# A minibinder for a Kineosporia helix-turn-helix protein

A tryptophan stands out on this face of the target, a sigma factor-like helix-turn-helix DNA-binding protein from Kineosporia. Around it spreads a mostly helical site in which leucine- and alanine-rich patches alternate with arginines and glutamates.

Target sequence: MTAIEHRATGHASALEQVKSWVRRYCLASLLGTPGAAHTADLVTQAVYADVRAALRSHRAQSPTFEAFVYQAMVWQLRHVERPQPAPAGSALHHLPDHLREVLLLRTAAGLSAEQTARALSLPTEAVMAAQHQALQVLRRFGLPG

Starting minibinder, 91 residues: PPEIKTEEELDRVLKEKLRREREEDDRREEKAVEEYAKKYGVTVEELIEDAEYLKRFGEILRSAFGSPGGVFETPEERLARILRAIERRRR

Folding the sequences together gives this model.
């Protein structure tokens, strides 16, 4: 399965791939808010700079590097001012913030339960429980699209 | 350890870090699922239903926001691996 990826882009570095995933998560997190693309770019740029600096100096070795990246991103998104979201994003906005964060880290970022736990500073079983609760809420409102 | 000075070496170090970490993901996910199921009495069928729903939701996000193919496994591919890991428990 990973063999397909070692050649797929030819032009994308690993750093560009990480940057792209951070931006995707940001856009999903900001879905329906005005200025989402601009805010996502700003957060992505800030996270990317931190990631590069940490990697160059061997500072971000624990817990896992990917969890470190998303932990930094979640922190920044929690501190971003958010205008009232549009009704079209209502399925995700029915979720309490902590359930939404878990769901998006598991889906938009594709992190394992343990990586999600480290990104959010939670026990792994709390991530699994939050994931289950988030999916129960979404089942009540149906999948978007 | 000395500072990494070139973009090429930085990219190589990152690629190897993520490759190594992701190769361990299946076992870590299986352990996390196993521990959760034991502690909260969750059935294998419920875990599979959750994983299928999670995968479908991830695919909707990919459709909306894109996910470049690349050096690394996509989020959607990782979710599919999670499903396979959970399904192995049925045996």
């Amino acid at each position: 399965m990973t063999a397909i990826e070692h050649r797929a882009t030819g032009h994308a570095s690993a750093l560009e791939q990480v940057k792209s995933w951070v931006r995707r998560y940001c856009l999903a997190s900001l879905l329906g808010t005005p200025g989402a693309a601009h805010t996502a770019d700003l957060v992505t740029q800030a996270v990317y700079a931190d990631v590069r600096a940490a990697l160059r100096s061997h500072r971000a070795q624990s817990p896992t590097f990917e969890a470190f990246v998303y932990q930094a991103m979640v922190w920044q998104l929690r501190h971003v001012e958010r205008p009232q979201p549009a009704p079209a994003g209502s399925a995700l906005h029915h979720l309490p913030d902590h359930l939404r964060e878990v769901l998006l880290l598991r889906t938009a970022a594709g992190l394992s339960a343990e990586q999600t736990a480290r990104a959010l500073s939670l026990p792994t079983e709390a991530v699994m429980a939050a994931q289950h609760q988030a999916l129960q809420v979404l089942r009540r409102f149906g999948l978007p699209g | 350890p000395p500072e990494i000075k070139t973009e090429e070496e930085l990219d190589r170090v990152l690629k190897e870090k993520l490759r190594r970490e992701r190769e361990e993901d299946d076992r870590r996910e299986e352990k996390a699922v196993e521990e959760y199921a034991k502690k909260y009495g969750v059935t294998v069928e419920e875990l599979i239903e959750d994983a299928e729903y999670l995968k479908r939701f991830g695919e909707i996000l990919r459709s909306a926001f894109g996910s470049p193919g690349g050096v690394f496994e996509t989020p959607e591919e990782r979710l599919a691996r999670i499903l396979r890991a959970i399904e192995r428990r049925r045996r």

The binder's long first helix runs from target Arg52 and Leu55, past Trp21 and Glu66, to Glu125. Its second helix covers the nonpolar surface around target Thr107 and Leu135, and its third lies beside target Ala109 and Gly110. All structures and binding effects here are computed rather than measured, and may be mistaken. Each trial is compared with the parent, the best design up to that point.

## Trial 1: p.Tyr53Lys

The p.Tyr53Lys substitution in helix 2 is computed to be unfavorable. The tyrosine lies against target Leu135, Leu138, Arg139 and Leu143 and hydrogen-bonds to the Leu138 backbone. Lysine keeps only the Leu135 packing and brings a positive charge near Arg139, and the binder shifts. Lost nonpolar contact and charge repulsion are both plausible costs.

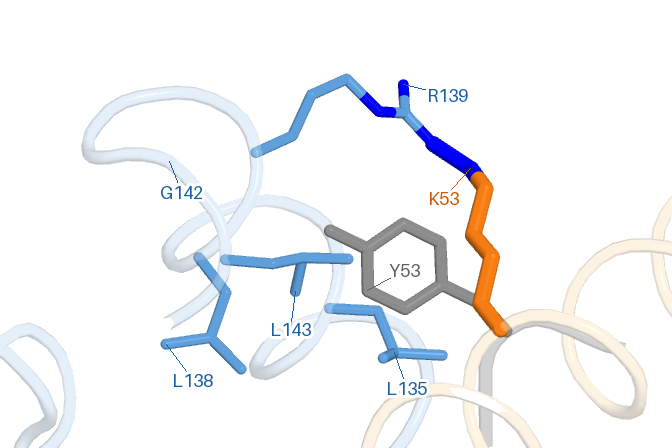
The p.Tyr53Lys site, with the old side chain in gray, the new one in orange, and target Leu135, Leu138, Arg139 and Leu143 in blue. Only one of the repeated predictions is pictured each time, with dashes for its possible hydrogen bonds; the text counts only contacts that most of the models share.

## Trial 2: p.Glu3Gln and p.Gly66Asn

Together, the loop substitutions p.Glu3Gln and p.Gly66Asn are computed to be unfavorable. Both original residues only graze the target, and neither replacement holds a contact. The binder's N-terminus loses its contacts with target His58 and its backbone pairing with target Arg56, but the cost cannot be assigned to either change.

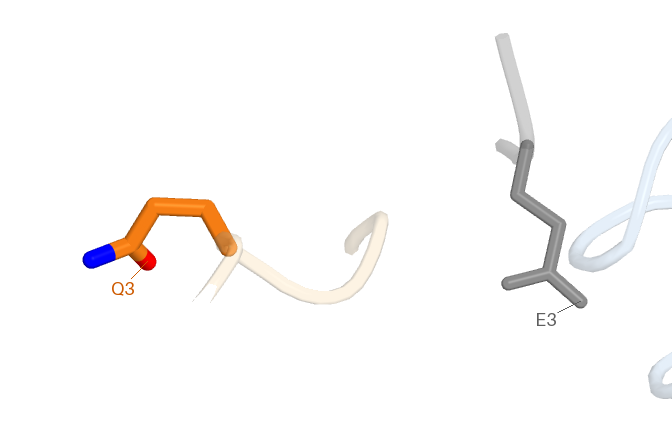
The p.Glu3Gln site, with the parent overlaid on the new pose and no target residue near enough to draw.

## Trial 3: p.Leu61Ala

Shortening a helix 2 side chain with p.Leu61Ala is computed to be strongly unfavorable. Leucine rests on target Thr107 and Ala108, whereas alanine makes no lasting contact. With the other contacts unchanged, the likely cause is a gap in the hydrophobic packing.

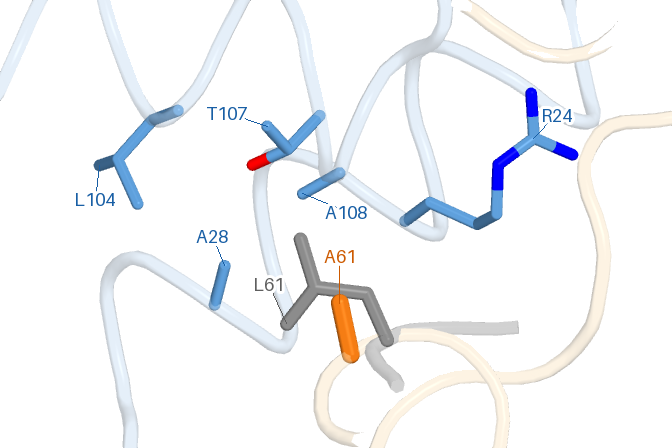
The p.Leu61Ala substitution beside target Arg24, Ala28, Leu104, Thr107 and Ala108.

## Trial 4: p.Arg22Lys

In helix 1, p.Arg22Lys is computed to be unfavorable. Arginine lies against target Trp21 and forms a salt bridge with target Glu66. Lysine does neither and merely brushes target Thr2. Charge alone seems insufficient here, perhaps because arginine's flat guanidinium group is better shaped to serve both an aromatic ring and a carboxylate.

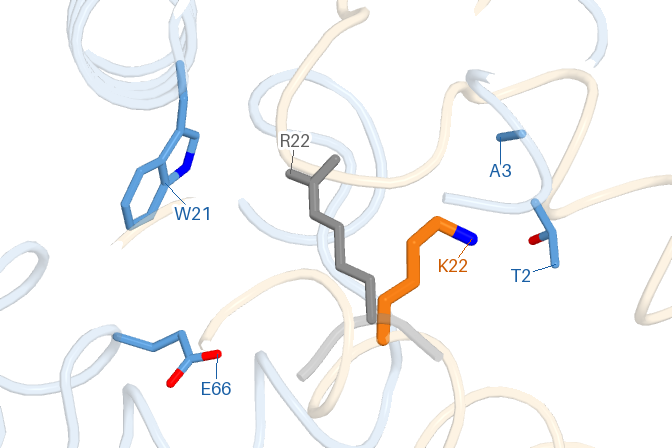
The p.Arg22Lys substitution with target Thr2, Ala3, Trp21 and Glu66.

## Trial 5: p.Phe65Trp

Enlarging a helix 2 ring through p.Phe65Trp is computed to be unfavorable. Phenylalanine sits among target Arg24, Leu27, Ala28 and Leu31, while tryptophan retains only Leu27 and Ala28. The bigger ring engages less of the patch, which suggests a poorer fit in shape.

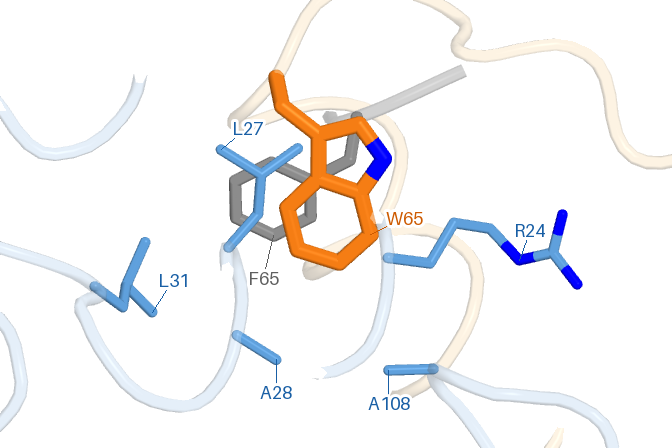
The p.Phe65Trp substitution among target Arg24, Leu27, Ala28, Leu31 and Ala108.

## Trial 6: p.Glu76Trp

The helix 3 substitution p.Glu76Trp is computed to be unfavorable. It trades a salt bridge with target Arg24 for a glancing contact with target Thr107, and binder Lys39 loses its bridge to target Glu125. The indole apparently finds no packing to repay the lost charge pairing.

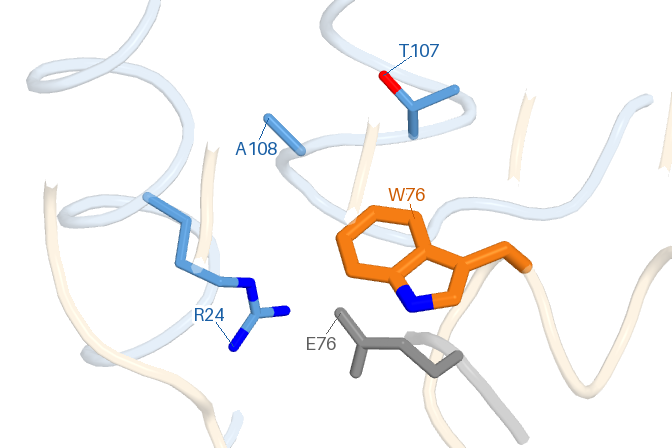
The p.Glu76Trp substitution near target Arg24, Thr107 and Ala108.

## Trial 7: p.Arg78Glu

Reversing a helix 3 charge with p.Arg78Glu is computed to be strongly unfavorable. Arginine forms a salt bridge with target Glu66 and hydrogen-bonds to target Gln115 and the Gly110 backbone. Glutamate pairs with target Arg106 instead, and the binder moves. The arginine probably sets the pose by tying separate stretches of the target together, a role the new bridge does not fill.

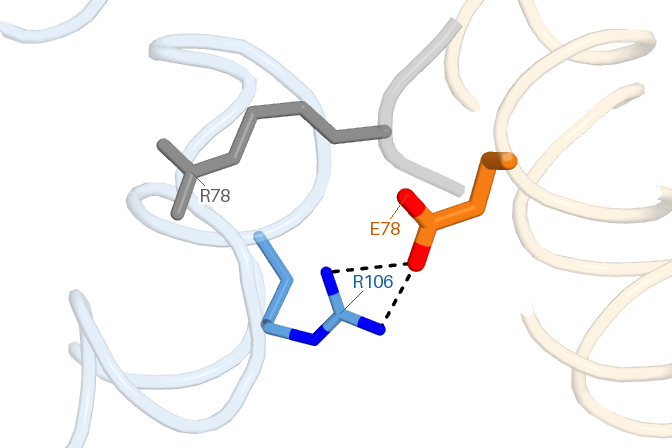
The p.Arg78Glu substitution and target Arg106, with the parent overlaid on the new pose.

## Trial 8: p.Arg27Glu

Reversing a helix 1 charge with p.Arg27Glu is computed to be favorable, and this design becomes the parent. Neither side chain holds a contact with the target, so local contacts do not explain the gain. Elsewhere, binder Lys39 and Val71 gain packing against target Glu125 and Ser13, respectively, while binder Glu49 loses a backbone hydrogen bond to target Arg139. A less positive binder may suit this arginine-rich site.

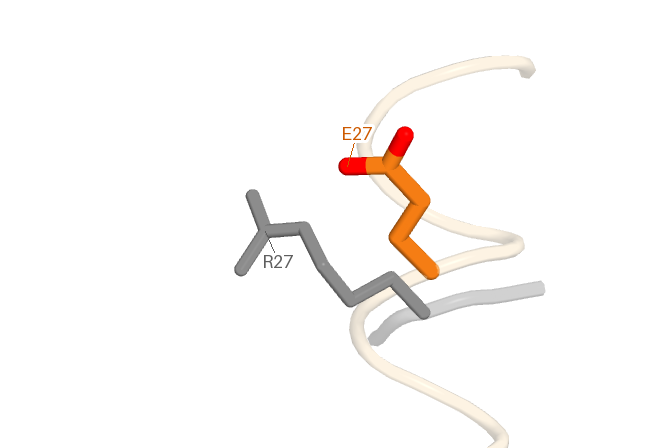
The p.Arg27Glu substitution, with no target residue near enough to draw.

## Trial 9: p.Asp50Thr and p.Pro75Thr

Combining p.Asp50Thr in helix 2 with p.Pro75Thr in helix 3 is computed to be strongly unfavorable. Binder Thr50 preserves the aspartate's contacts with target His132 and Leu135. Binder Thr75 leaves the proline's seat on target Trp21, Ala108 and Ala109 and engages target Arg106. The contacts change more at position 75, although neither substitution is tested alone.

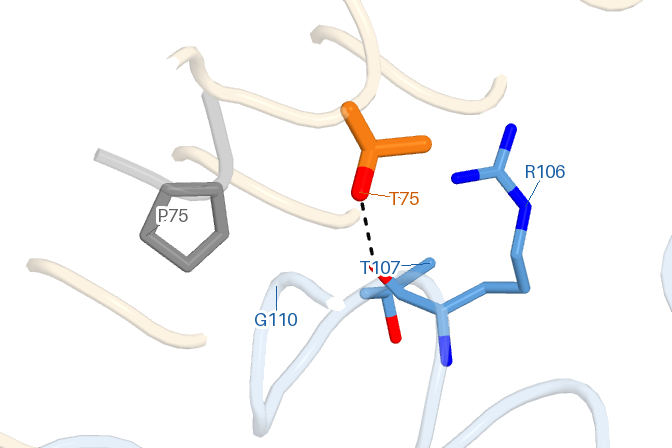
The p.Pro75Thr substitution near target Arg106, Thr107 and Gly110, with the parent overlaid on the new pose.

## Trial 10: p.Phe57Trp and p.Arg62Tyr

The helix 2 pair p.Phe57Trp and p.Arg62Tyr is computed to be unfavorable by a wide margin. Tryptophan keeps the phenylalanine's contacts with target Leu92 and Leu138, but exchanges Leu103, Thr107 and Leu143 for Pro144. Tyrosine reaches target Thr107 and Ala108, where arginine only skims target Arg24. Binder Arg22 also loses target Trp21 and Glu66. The added bulk may unsettle the interface, but either ring could be responsible.

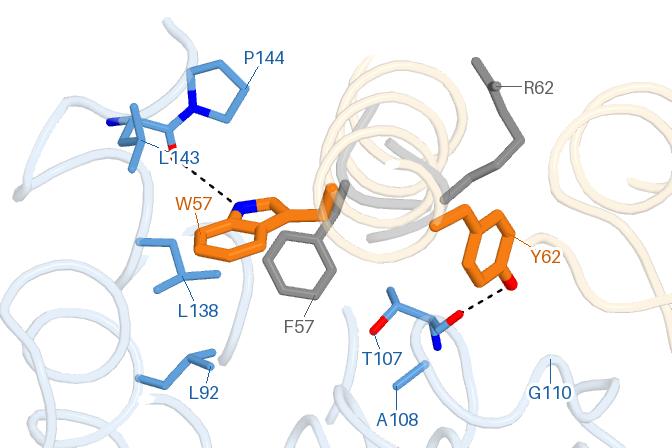
The p.Phe57Trp and p.Arg62Tyr substitutions with target Leu92, Thr107, Ala108, Leu138, Leu143 and Pro144.

## Trial 11: p.Arg28Glu and p.Tyr53Lys

Combining p.Arg28Glu in helix 1 with p.Tyr53Lys in helix 2 is computed to be favorable, and both pass into the new parent. Binder Glu28 gives up the arginine's salt bridge to target Glu114, still lies against that residue, and gains a bridge to target Arg118 and a hydrogen bond to target Ser112. Binder Lys53 keeps the tyrosine's contacts with target Leu135 and Gly145 but loses Arg139.

Since p.Tyr53Lys alone is computed to be unfavorable in trial 1, position 28 may supply the gain. The parents differ, however, and p.Arg28Glu is not isolated.

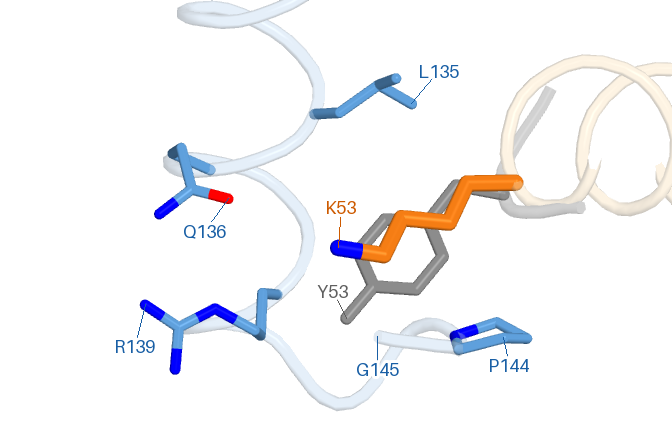
The p.Tyr53Lys substitution beside target Leu135, Gln136, Arg139, Pro144 and Gly145.

## Trial 12: p.Leu54Phe

In helix 2, p.Leu54Phe is computed to be strongly unfavorable. The ring keeps the leucine's contacts with target Thr107 and Leu135 and adds Leu103 and Gln131. Meanwhile, binder Glu28 loses target Ser112, Glu114 and Arg118, and binder Asp25 comes near the like charge of target Glu114. Extra local packing seems to come at the expense of the neighboring helix.

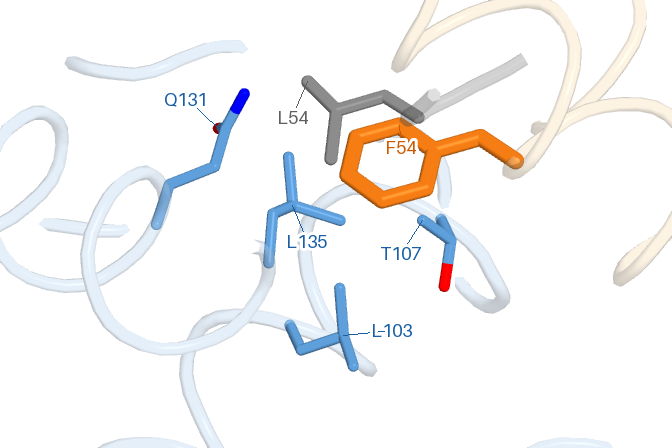
The p.Leu54Phe substitution among target Leu103, Thr107, Gln131 and Leu135.

## Trial 13: p.Arg22Trp

Placing an indole in helix 1 with p.Arg22Trp is computed to be highly unfavorable. The arginine's contacts with target Trp21 and Glu66 give way to packing against target Ala3 and Ile4. The binder shifts, and its Leu18 and Glu21 lose contacts along target Thr64 to Glu66. As with lysine, the replacement appears unable to serve both the ring and the acid.

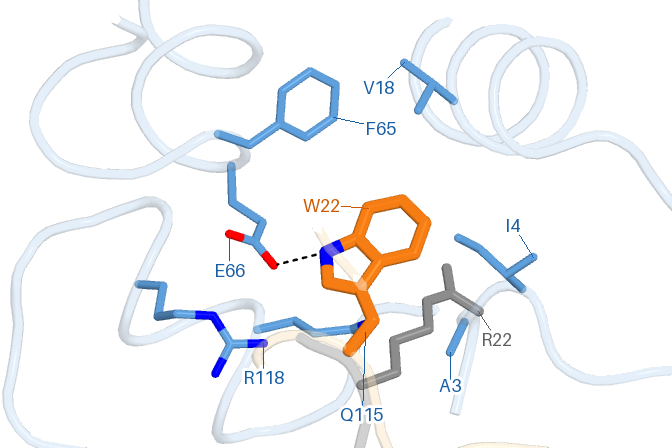
The p.Arg22Trp substitution with target residues including Ala3, Ile4, Phe65 and Glu66.

## Trial 14: p.Arg78Asn

The helix 3 substitution p.Arg78Asn is computed to be strongly unfavorable. Asparagine holds none of the arginine's contacts with target Glu66, Gly110 and Leu111, and the binder settles differently. A neutral residue thus fares poorly just as an acidic one does, suggesting that the position needs arginine's reach and positive charge.

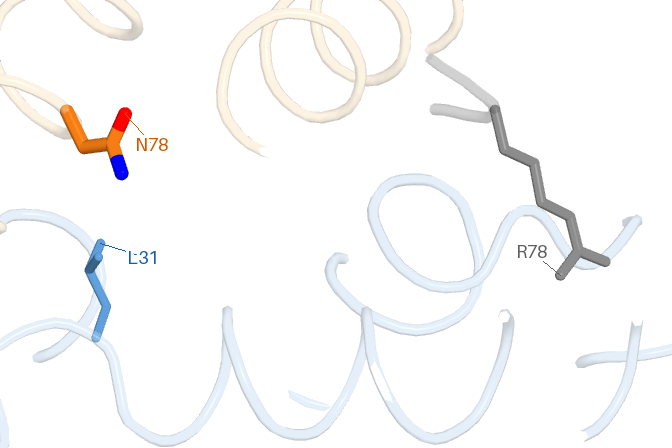
The p.Arg78Asn substitution and target Leu31, with the parent overlaid on the new pose.

## Trial 15: p.Leu61Gly

Removing a helix 2 side chain with p.Leu61Gly is computed to be highly unfavorable. Packing against target Thr107 and Ala108 disappears, leaving faint contact with target Arg24 and Leu27. Glycine may also loosen the helix, but the similar result with helix-friendly alanine points to the missing nonpolar bulk.

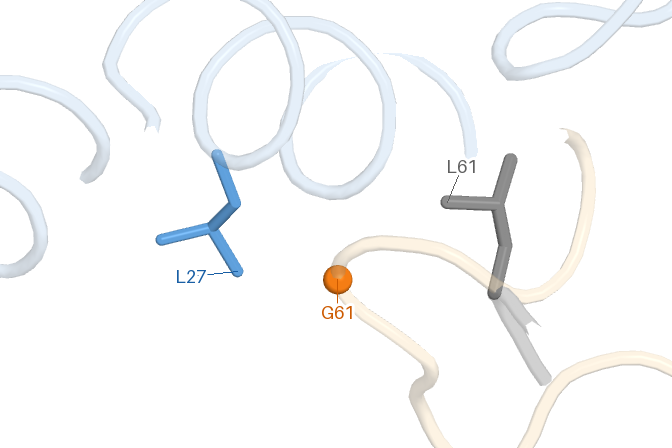
The p.Leu61Gly substitution and target Leu27, with the parent overlaid on the new pose.

## Trial 16: p.Glu28Ser

In helix 1, p.Glu28Ser is computed to be roughly neutral, so the parent keeps its glutamate. Serine still touches target Glu114 but lacks the bonds to target Ser112 and Arg118. Those bonds therefore seem to add little, and their loss is unlikely to explain trial 12 by itself. The gain in trial 11 may owe more to removing arginine than to adding glutamate.

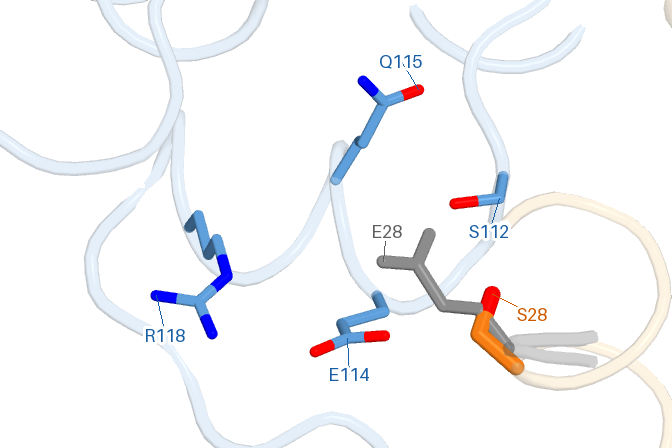
The p.Glu28Ser substitution beside target Ser112, Glu114, Gln115 and Arg118.

## Trial 17: p.Tyr40Trp and p.Phe65Met

Together, p.Tyr40Trp in helix 1 and p.Phe65Met in helix 2 are computed to be strongly unfavorable. Tryptophan loses the tyrosine's packing against target Glu125 and scarcely reaches Ala129. Methionine keeps most of the phenylalanine's partners, exchanging target Leu31 for Ala108. The binder shifts and sheds other helix 1 contacts, and the share due to each substitution is unknown.

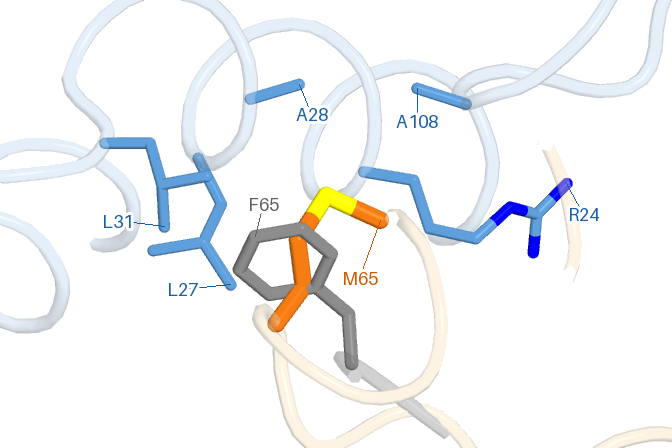
The p.Phe65Met substitution among target Arg24, Leu27, Ala28, Leu31 and Ala108.

## Trial 18: p.Ile4Val and p.Glu29Gly

Pairing p.Ile4Val in the N-terminal loop with p.Glu29Gly in helix 1 is computed to be unfavorable by a wide margin. Valine loses the isoleucine's hold on target Arg56 and His58. Glycine forfeits a salt bridge to target Arg106 and a hydrogen bond to the Ala113 backbone, making a backbone hydrogen bond to target Glu114 instead. Either loss, or a more flexible helix, could account for the accompanying change in pose.

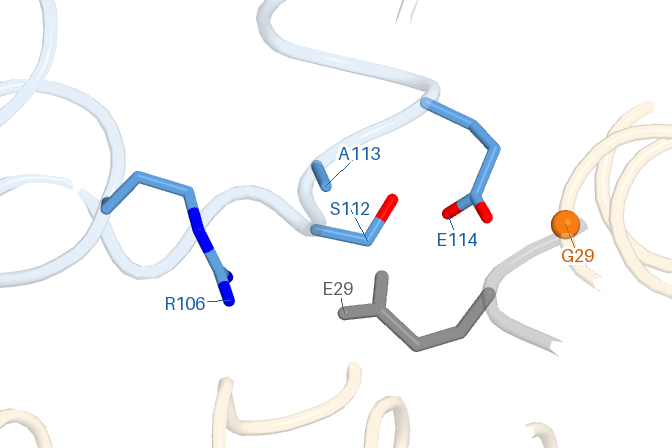
The p.Glu29Gly substitution near target Arg106, Ser112, Ala113 and Glu114.

## Trial 19: p.Leu14Val and p.Arg62Tyr

The combination of p.Leu14Val in helix 1 and p.Arg62Tyr in helix 2 is computed to be unfavorable. Valine retains the leucine's partners, target Ala14, Leu15, Leu55 and Phe65. Tyrosine turns a marginal contact into packing against target Arg24 and Thr107, with a hydrogen bond to the latter's backbone. These contacts do not explain the result, although binder Leu10 and Asp11 lose packing nearby in helix 1. Both designs carrying p.Arg62Tyr fall behind their parents, but neither isolates it.

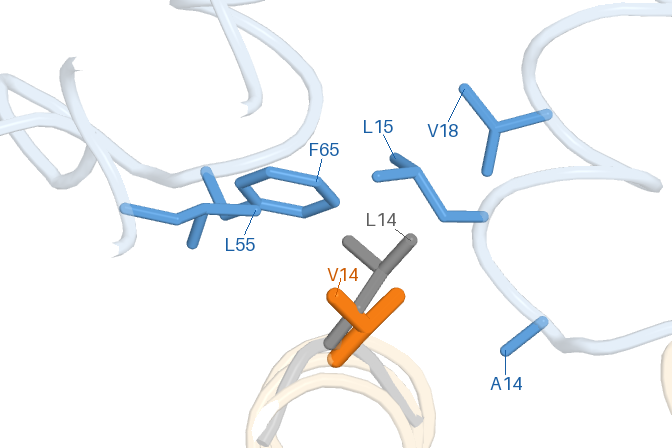
The p.Leu14Val substitution among target Ala14, Leu15, Val18, Leu55 and Phe65.

## The resulting design: p.Arg27Glu, p.Arg28Glu and p.Tyr53Lys

The best design overall comes from trial 11. Its substitutions together are computed to be strongly favorable relative to the start, and its interface is predicted with confidence.

Final sequence: PPEIKTEEELDRVLKEKLRREREEDDEEEEKAVEEYAKKYGVTVEELIEDAEKLKRFGEILRSAFGSPGGVFETPEERLARILRAIERRRR

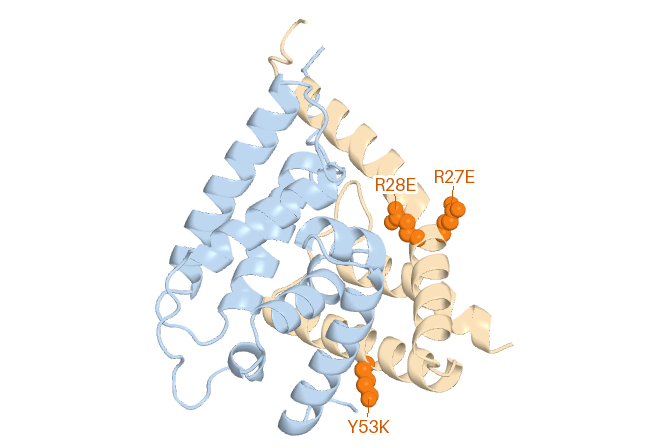
The whole final complex, with the target in pale blue, the binder in pale orange, and the side chains from p.Arg27Glu, p.Arg28Glu and p.Tyr53Lys as orange spheres.

## What this target wants from a binder

The predictions favor arginine at binder positions 22 and 78. Both pair with target Glu66, while the first also lies against target Trp21 and the second bonds to the target Gly110 backbone. Every replacement tried at either position is computed to be unfavorable, even lysine at 22.

Along helix 2, they favor closely fitted hydrophobic side chains: binder Leu54 against target Thr107 and Leu135, binder Leu61 against target Thr107 and Ala108, and binder Phe65 against target Leu27 and Leu31. Shrinking position 61 or enlarging 54 or 65 is best avoided. An acid at binder position 76, facing target Arg24, is also worth keeping. Binder Glu29, Phe57 and Pro75 look important too, though that evidence comes only from paired substitutions.

The predicted gains come with removing arginine from binder positions 27 and 28, where glutamate suits the first and either glutamate or serine the second. Binder Lys53 is carried along without evidence that it helps by itself. Overall, the predictions favor less positive charge on this stretch of helix 1, with the anchoring arginines and the hydrophobic fit left intact.